Our target was an anti-sigma B factor antagonist, a SpoIIAA-type protein from Lachnospiraceae, and the binder was a nanobody. All structures and all binding outcomes here came from computer prediction, and nothing was measured at the bench.

The target's sequence, possibly a single domain of the protein, was: MVITKSLNGTEETFKVEGRLDTLAAPALLDELEQMDDHVDSVVFDFSELEYISSMGLRALVIASKKVNGALVIKNVSPRIMSILSTTGLDNTIRIE

The starting nanobody was: QVQLVESGGGLAQAGGSLRLSCAASGRTFGLYSMAWFRQPPGKEREFVAAGQWSRGNTYYADSVKGRFTISRDNAKNTVYLQMNSLKPEDTAVYYCAAAAPPPGGSIDEEVYWGQGTQVTVSS

Structure prediction before any mutation:
Amino acid sequence: MVITKSLNGTEETFKVEGRLDTLAAPALLDELEQMDDHVDSVVFDFSELEYISSMGLRALVIASKKVNGALVIKNVSPRIMSILSTTGLDNTIRIE
Amino acid sequence: QVQLVESGGGLAQAGGSLRLSCAASGRTFGLYSMAWFRQPPGKEREFVAAGQWSRGNTYYADSVKGRFTISRDNAKNTVYLQMNSLKPEDTAVYYCAAAAPPPGGSIDEEVYWGQGTQVTVSS
């Protein structure tokens, strides 16, 4: 898994590439814990995300809570969208 | 079933180096990633480093970046952690982990853990 971060004002974008699997989820959580206190919204760019595990989905929920729901997931592939829909996260997290 | 056996732990001086090994055996096909975690005394287990073999990428906790290197020997089903510039705060039990999804593409991955190997860094 590769994580590329960019900060624009108070919005931080995380581009996540490869597999956000059970062993990779802690790396993303560590990046979220290190976010600047001024960050008030998060964007996940999933344009190159190939797989997400249940632990990866938990990391998305934690991220959403950390910014009080000010989180959007962008560029979701049909496979990843199917996972989000089946688990119900598409009802609680904004997907564009 | 996958069994993981760590080795290479021990006592090191601050500034020194150690190399940990994790040998995987059993049903090792389809292992997509392997990782190192550590549990410092009196603290929760924390992430150290991981490699995902489908893209050949590696990633590290900030506390070890530039000092630790994860690598794999595919021929021996073994992952390594080269630990350089060791600090007393690197003292922990180091655990190897491997993950594989169950057949059928479920998101509920099965994670296998080794027994742990003690690393102690003294000043």

Residues were numbered straight along each chain, not by an antibody scheme. In the model, all three binder loops shared the work. From CDR1, Tyr32 lay against target Arg19, and Ala35 sat on target Leu23. From CDR2, Gln52 hydrogen-bonded to the backbone of target Met1 and Arg19, Arg55 made salt bridges with target Glu17, Glu48 and Glu50, and Tyr59 covered target Met1, Ala24 and Ala27. From CDR3, Ile107 nestled against target Ser53, Ser54 and Ile83, while Glu109 held target Thr22. So the site mixed a greasy patch around Leu23 with polar loops on either side.

The first mutant carried Glu109 to Thr, in CDR3. Glu109 hydrogen-bonded to both the side chain and backbone of target Thr22 and touched Asp21, Tyr51 and Ser53, despite sharing a negative charge with Asp21. Outcome of Glu109 to Thr: it was predicted to destabilize the complex strongly. The model found no trustworthy placement for Thr109. A likely reason is that threonine is shorter and has no carboxylate. The starting design stayed the best design so far.

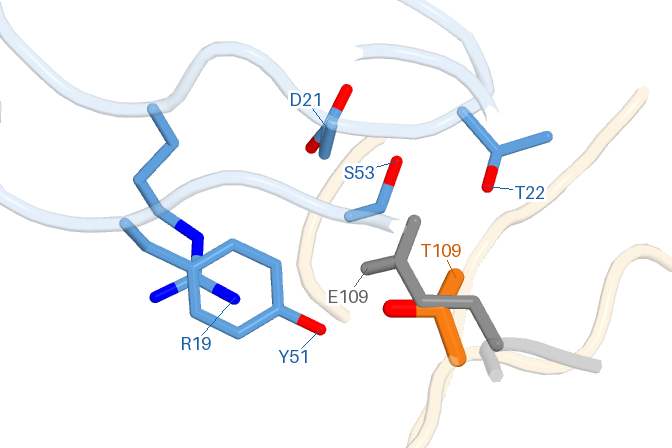
Glu109 to Thr, with the old side chain gray, the new one orange and target Arg19, Asp21, Thr22, Tyr51 and Ser53 blue; the variant is laid onto the earlier design's pose. These views use one predicted model apiece and draw its polar contacts as dashes; the text follows the consensus of the predictions, so the two can differ.

The next mutant paired Asn57 to Leu, in CDR2, with Glu109 to Asp. Asn57 had rested on target Met1 and Val2; Glu109 had the contacts just described. On the matter of these two mutations together, predicted binding improved. Leu57 sat against target Val2 and Glu17, and Asp109 kept both hydrogen bonds to Thr22. Leucine's greasy side chain probably suited Val2, but the pair was tested together, so neither mutation can claim the credit. Leu57 and Asp109 were both carried forward.

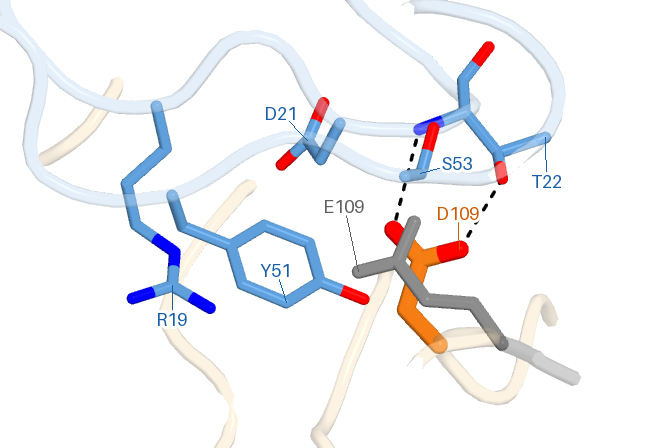
Glu109 to Asp, shown with target Arg19, Asp21, Thr22, Tyr51 and Ser53.

Next came Thr58 to Pro, beside Leu57 in CDR2. Thr58 only grazed target Met1 and Val2. With Thr58 to Pro, the binder was expected to bind less tightly. Pro58 had no steady contact with the target, and nearby contacts shifted: Arg55 no longer rested on target Glu50, for instance. Proline stiffens a backbone, which may have disturbed the loop. Thr58 stayed.

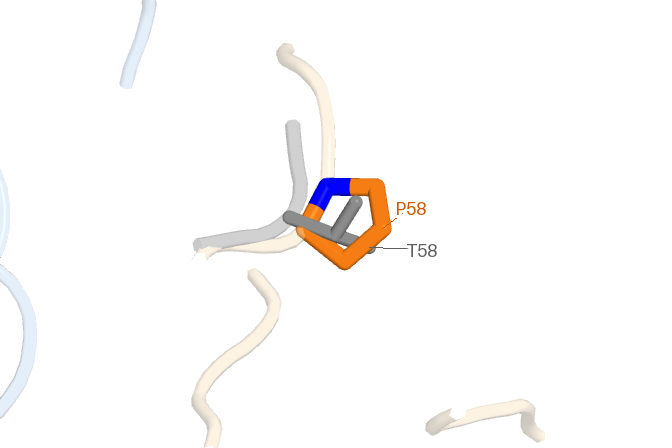
Thr58 to Pro, with the old binder laid onto the new pose; no target residue is close enough to be drawn.

Another CDR2 mutant changed Gln52 to Tyr. Gln52 lay on target Met1 and Arg19 and hydrogen-bonded to the backbone of both. Outcome of Gln52 to Tyr: a large predicted destabilization of the complex. No reliable pose emerged for Tyr52. Tyrosine is bulkier and lacks glutamine's amide, so it probably could not replace those polar contacts. Gln52 was kept.

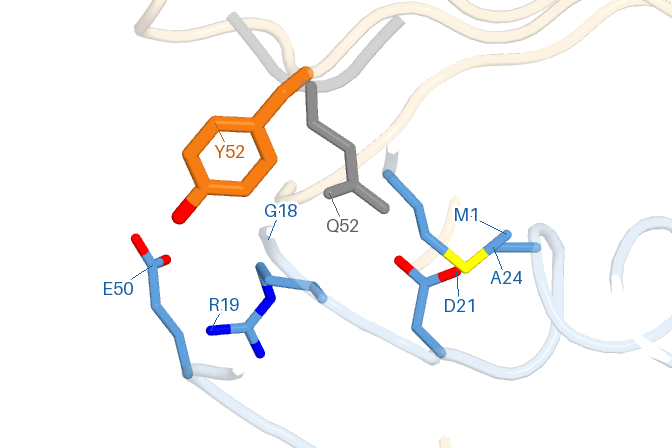
Gln52 to Tyr, laid onto the earlier design's pose, with target Met1, Gly18, Arg19, Asp21, Ala24 and Glu50.

Then we moved to the start of CDR3, with Ala97 to Tyr. Ala97 was a small residue resting on target Leu23. On the matter of Ala97 to Tyr, predicted binding suffered badly. The model could not place Tyr97 with any confidence. The likeliest explanation is size: a large ring had to go where a single methyl group had been. Ala97 remained.

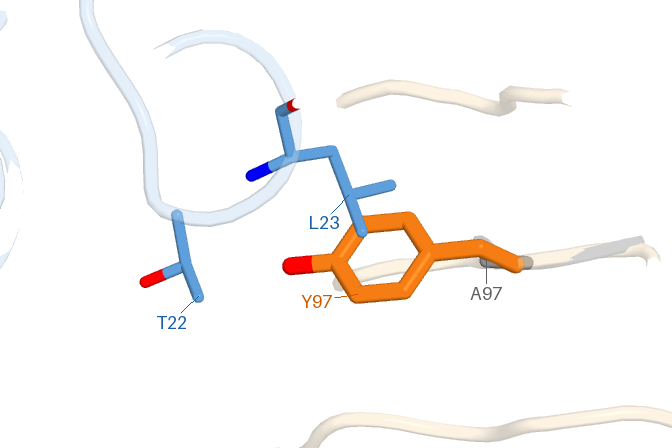
Ala97 to Tyr, laid onto the earlier design's pose, with target Thr22 and Leu23.

Position 109 came up again, as Asp109 to His. Asp109 hydrogen-bonded to the side chain and backbone of Thr22, with target Asp21 close by. With Asp109 to His, the binder was expected to bind far less tightly. Again the predicted pose could not be trusted. One might have expected relief from losing a negative charge near Asp21, but losing the carboxylate seems to have cost more. Asp109 stayed.

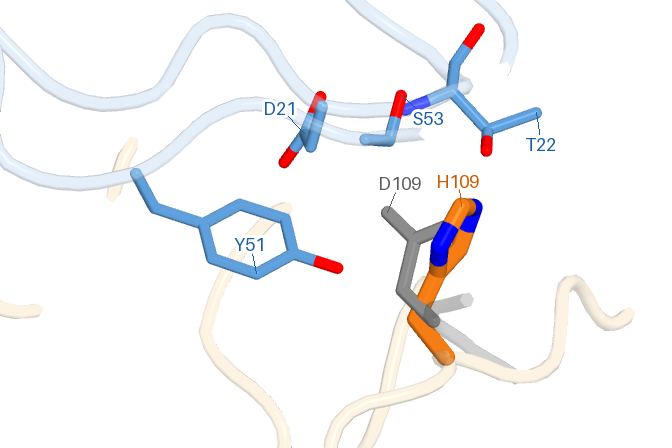
Asp109 to His, laid onto the earlier design's pose, with target Asp21, Thr22, Tyr51 and Ser53.

A double mutant followed: Tyr59 to Phe and Asp109 to Ser. Tyr59 lay on target Ile3 and Ala27 and hydrogen-bonded to target Glu31; Asp109 was bound to Thr22 as before. Outcome of the pair: a strong predicted destabilization of the complex. Neither new residue had a dependable placement. Phenylalanine lacks tyrosine's hydroxyl and serine lacks aspartate's charge, so either loss may have contributed, and the test could not separate them. Both original residues stayed.

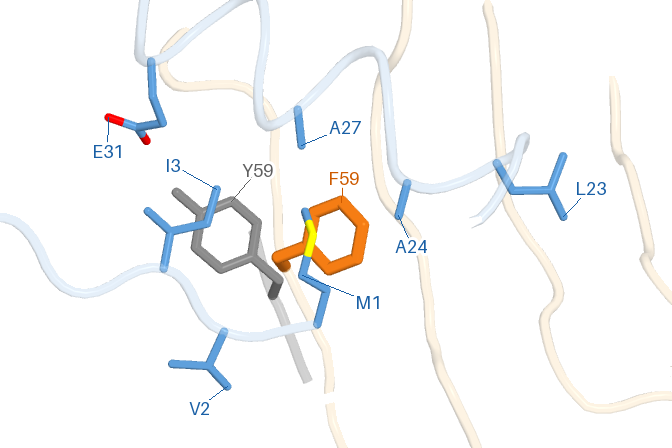
Tyr59 to Phe, with target Met1, Val2, Ile3, Leu23, Ala24, Ala27 and Glu31.

In CDR1, Ala35 was changed to Asp. Ala35 was another small residue against target Leu23. On the matter of Ala35 to Asp, predicted binding was much the worse for it. No credible pose was found for Asp35. A charged group facing a greasy leucine is a poor match, and that probably explains the result. Ala35 was retained.

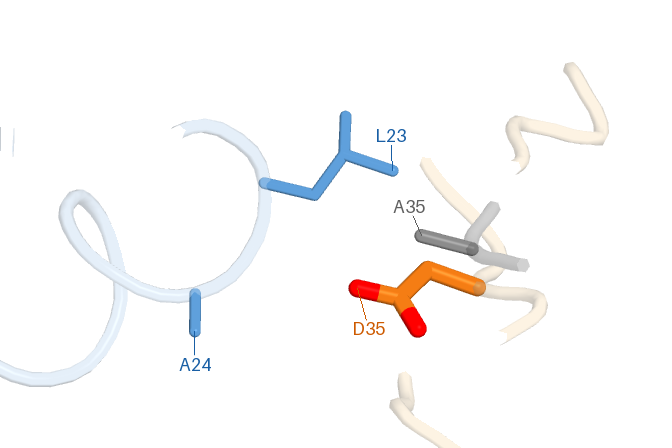
Ala35 to Asp, with target Leu23 and Ala24.

Also in CDR1 was Tyr32 to Asp. Tyr32 lay against target Arg19. With Tyr32 to Asp, the binder was expected to bind more tightly. Asp32 kept touching Arg19 and added a salt bridge to it, and opposite charges are the likely reason for the gain. Tyr59 also shifted, from Ile3 and Glu31 towards Met1 and Ala24. Asp32 joined Leu57 and Asp109 in the best design so far.

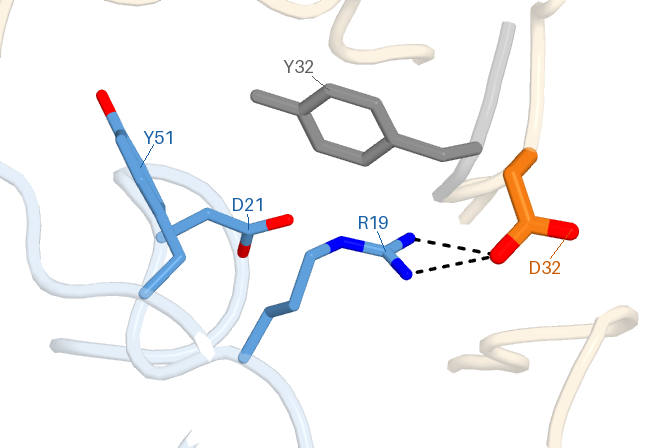
Tyr32 to Asp, with target Arg19, Asp21 and Tyr51.

The next double mutant joined Gln52 to Thr with Ile107 to Ala. Gln52 still held the backbone of Met1 and Arg19; Ile107 lay on Ser53, Ser54 and Ile83, with a backbone pairing to Ser54. Outcome of this pair: the complex was predicted to be greatly destabilized. Thr52 merely brushed Met1, and its hydrogen bonds were gone. Ala107 kept the serines but lost Ile83. Both side chains were shorter, which probably mattered, though the shares are unknown. Neither mutation was kept.

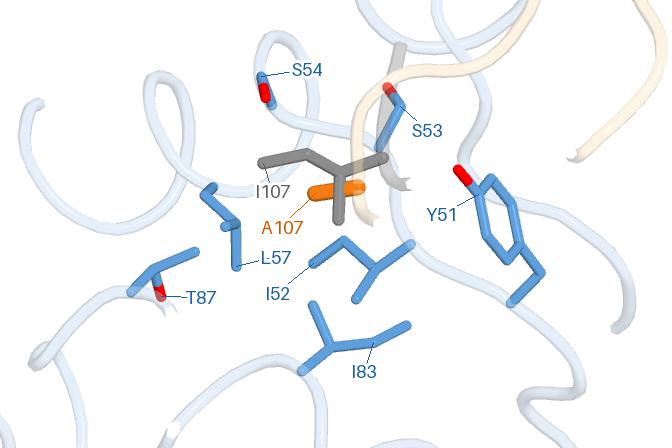
Ile107 to Ala, with target Tyr51, Ile52, Ser53, Ser54, Leu57, Ile83 and Thr87.

Then Arg55 to Ser was combined with Asp109 to Glu. Arg55 made salt bridges with Glu17, Glu48 and Glu50, and Asp109 held Thr22. On the matter of this pair, predicted binding was about the same. Ser55 scarcely reached Glu50, while Glu109 kept the Thr22 hydrogen bonds and added contact with Tyr51 and Ser53. Perhaps the arginine's salt bridges were worth little, or perhaps Glu109 made up for them. The best design so far was unchanged.

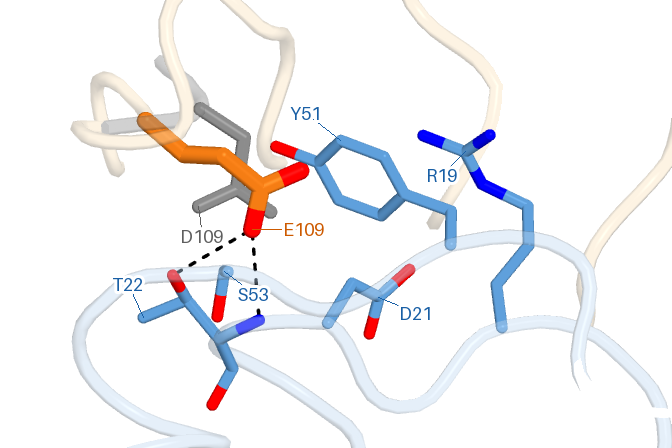
Asp109 to Glu, from the mutant that also carried Arg55 to Ser, with target Arg19, Asp21, Thr22, Tyr51 and Ser53.

Ala97 was tested once more, this time as Ala97 to Leu. It still rested on Leu23. With Ala97 to Leu, the binder was expected to bind much less tightly. Leu97 had no dependable pose. Leucine matches Leu23 in character, so greasiness was not the missing ingredient; as with tyrosine, its bulk was the likely problem. Ala97 stayed.

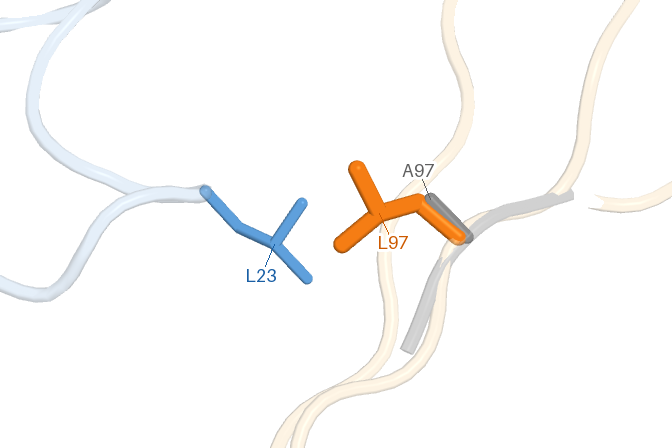
Ala97 to Leu, laid onto the earlier design's pose, with target Leu23.

Ile107 to Val was a gentler change in CDR3. Ile107 covered Ser53, Ser54 and Ile83 and paired with the backbone of Ser54. Outcome of Ile107 to Val: the complex was predicted to be about as stable as before. Val107 kept all those contacts, and its backbone also hydrogen-bonded to Tyr51. The two side chains are similar in shape and greasiness, which fits the result. Ile107 was kept.

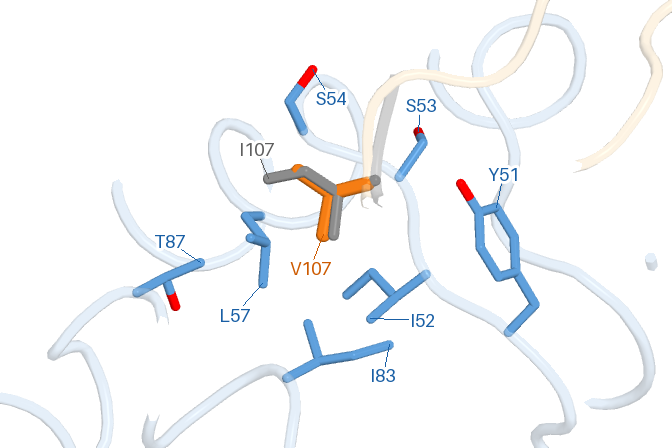
Ile107 to Val, with target Tyr51, Ile52, Ser53, Ser54, Leu57, Ile83 and Thr87.

Another pair was Arg55 to Tyr with Ile107 to Leu. Arg55 had its three salt bridges, and Ile107 its contacts with the serines and Ile83. On the matter of these two, predicted binding suffered. Tyr55 lay on Arg19 and Glu50 without a salt bridge, and Leu107 moved away to Thr86. That displacement may explain the loss, but the arginine was missing too. Neither was adopted.

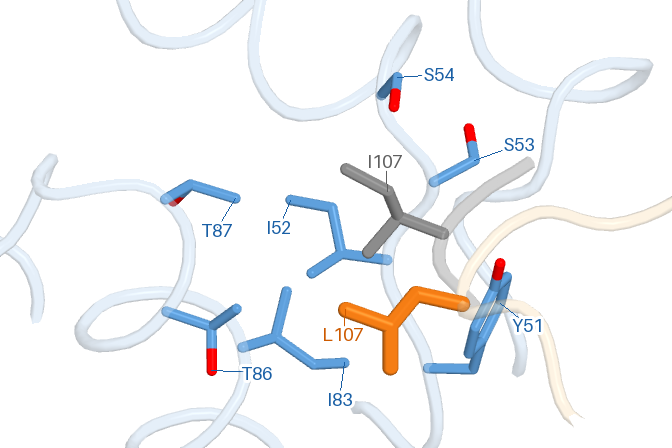
Ile107 to Leu, with target Tyr51, Ile52, Ser53, Ser54, Ile83, Thr86 and Thr87.

One mutant put two earlier residues back: Asp32 to Tyr and Asp109 to Glu. Asp32 had its salt bridge to Arg19, and Asp109 its bonds to Thr22. With both changes, the binder was expected to bind about as tightly as before. Tyr32 touched Arg19 without the salt bridge, while Glu109 kept Thr22 and reached Tyr51 and Ser53. One change may have offset the other, but the test could not show it. Asp32 and Asp109 stayed.

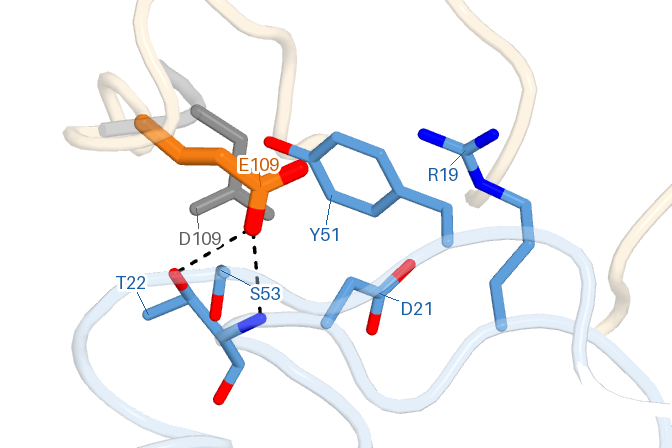
Asp109 to Glu, from the mutant that also carried Asp32 to Tyr, with target Arg19, Asp21, Thr22, Tyr51 and Ser53.

Ile107 to Tyr tried an aromatic residue in the same place against the serines and Ile83. Outcome of Ile107 to Tyr: no clear change in the predicted stability of the complex. Tyr107 kept the old contacts and added Thr87, while neighbouring Ser106 lost its backbone hydrogen bond to Tyr51. The larger ring seems to have been accommodated, with little net effect. Ile107 remained.

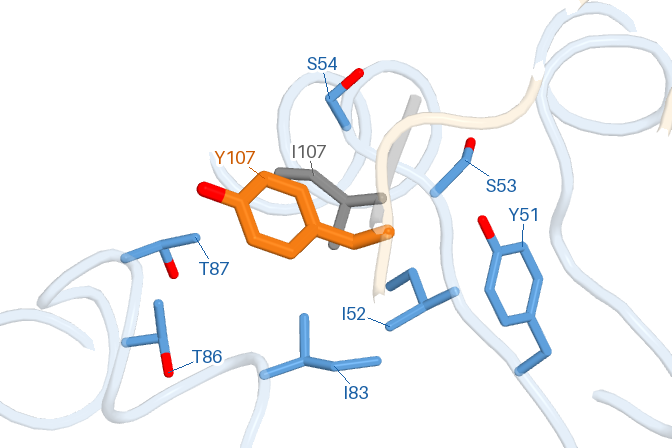
Ile107 to Tyr, with target Tyr51, Ile52, Ser53, Ser54, Ile83, Thr86 and Thr87.

In CDR1 there was also Met34 to Tyr. Met34 had no steady contact with the target. On the matter of Met34 to Tyr, predicted binding improved by a large margin. Yet Tyr34 only skimmed Leu23. Tyr59 moved back to Val2, Ile3 and Glu31, giving up Met1 and Ala24. These contacts don't account for so large a gain; an effect within the binder is possible but unproven. Tyr34 was carried forward.

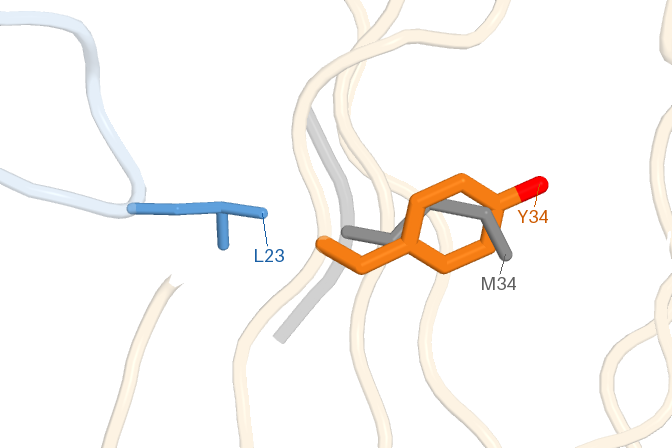
Met34 to Tyr, with target Leu23.

That gave the overall best design, which carried Asp32, Tyr34, Leu57 and Asp109 and was predicted to bind far better than the start: QVQLVESGGGLAQAGGSLRLSCAASGRTFGLDSYAWFRQPPGKEREFVAAGQWSRGLTYYADSVKGRFTISRDNAKNTVYLQMNSLKPEDTAVYYCAAAAPPPGGSIDDEVYWGQGTQVTVSS

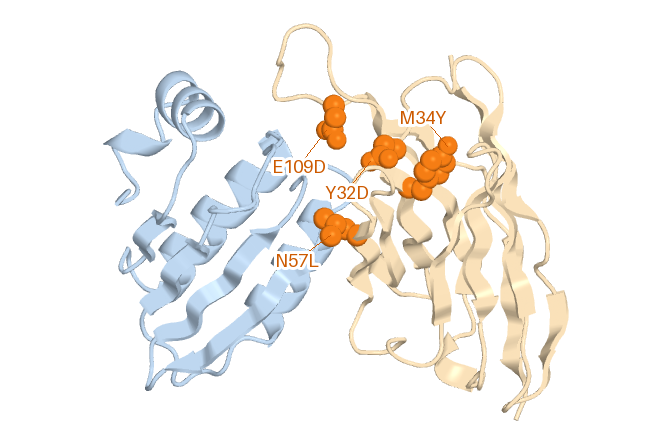
The whole final complex, target pale blue and binder pale orange, with the side chains that differ from the start as orange spheres.

So what did this target want from a binder? The predictions favored small, uncharged residues against Leu23: alanine at 97, where tyrosine and leucine both failed, and alanine at 35, where aspartate did. They favored an acid at 109 to hold Thr22. Aspartate and glutamate both served, though never compared alone, and threonine and histidine did badly. At 52, glutamine's grip on the backbone of Met1 and Arg19 looked worth keeping.

Asp32 suited Arg19, although tyrosine did as well when Glu109 came with it. Leu57 faced Val2 and Glu17 in the best design, but its own share of the gain is unknown. Position 107 took isoleucine, valine or tyrosine; alanine and leucine appeared only in losing pairs. Arg55 may be dispensable, since serine was tolerated alongside Glu109. Tyr59 is best left alone until phenylalanine is tested by itself, and proline at 58 is best avoided. Tyr34 is a reminder that a large predicted gain can come from a residue that hardly meets the target.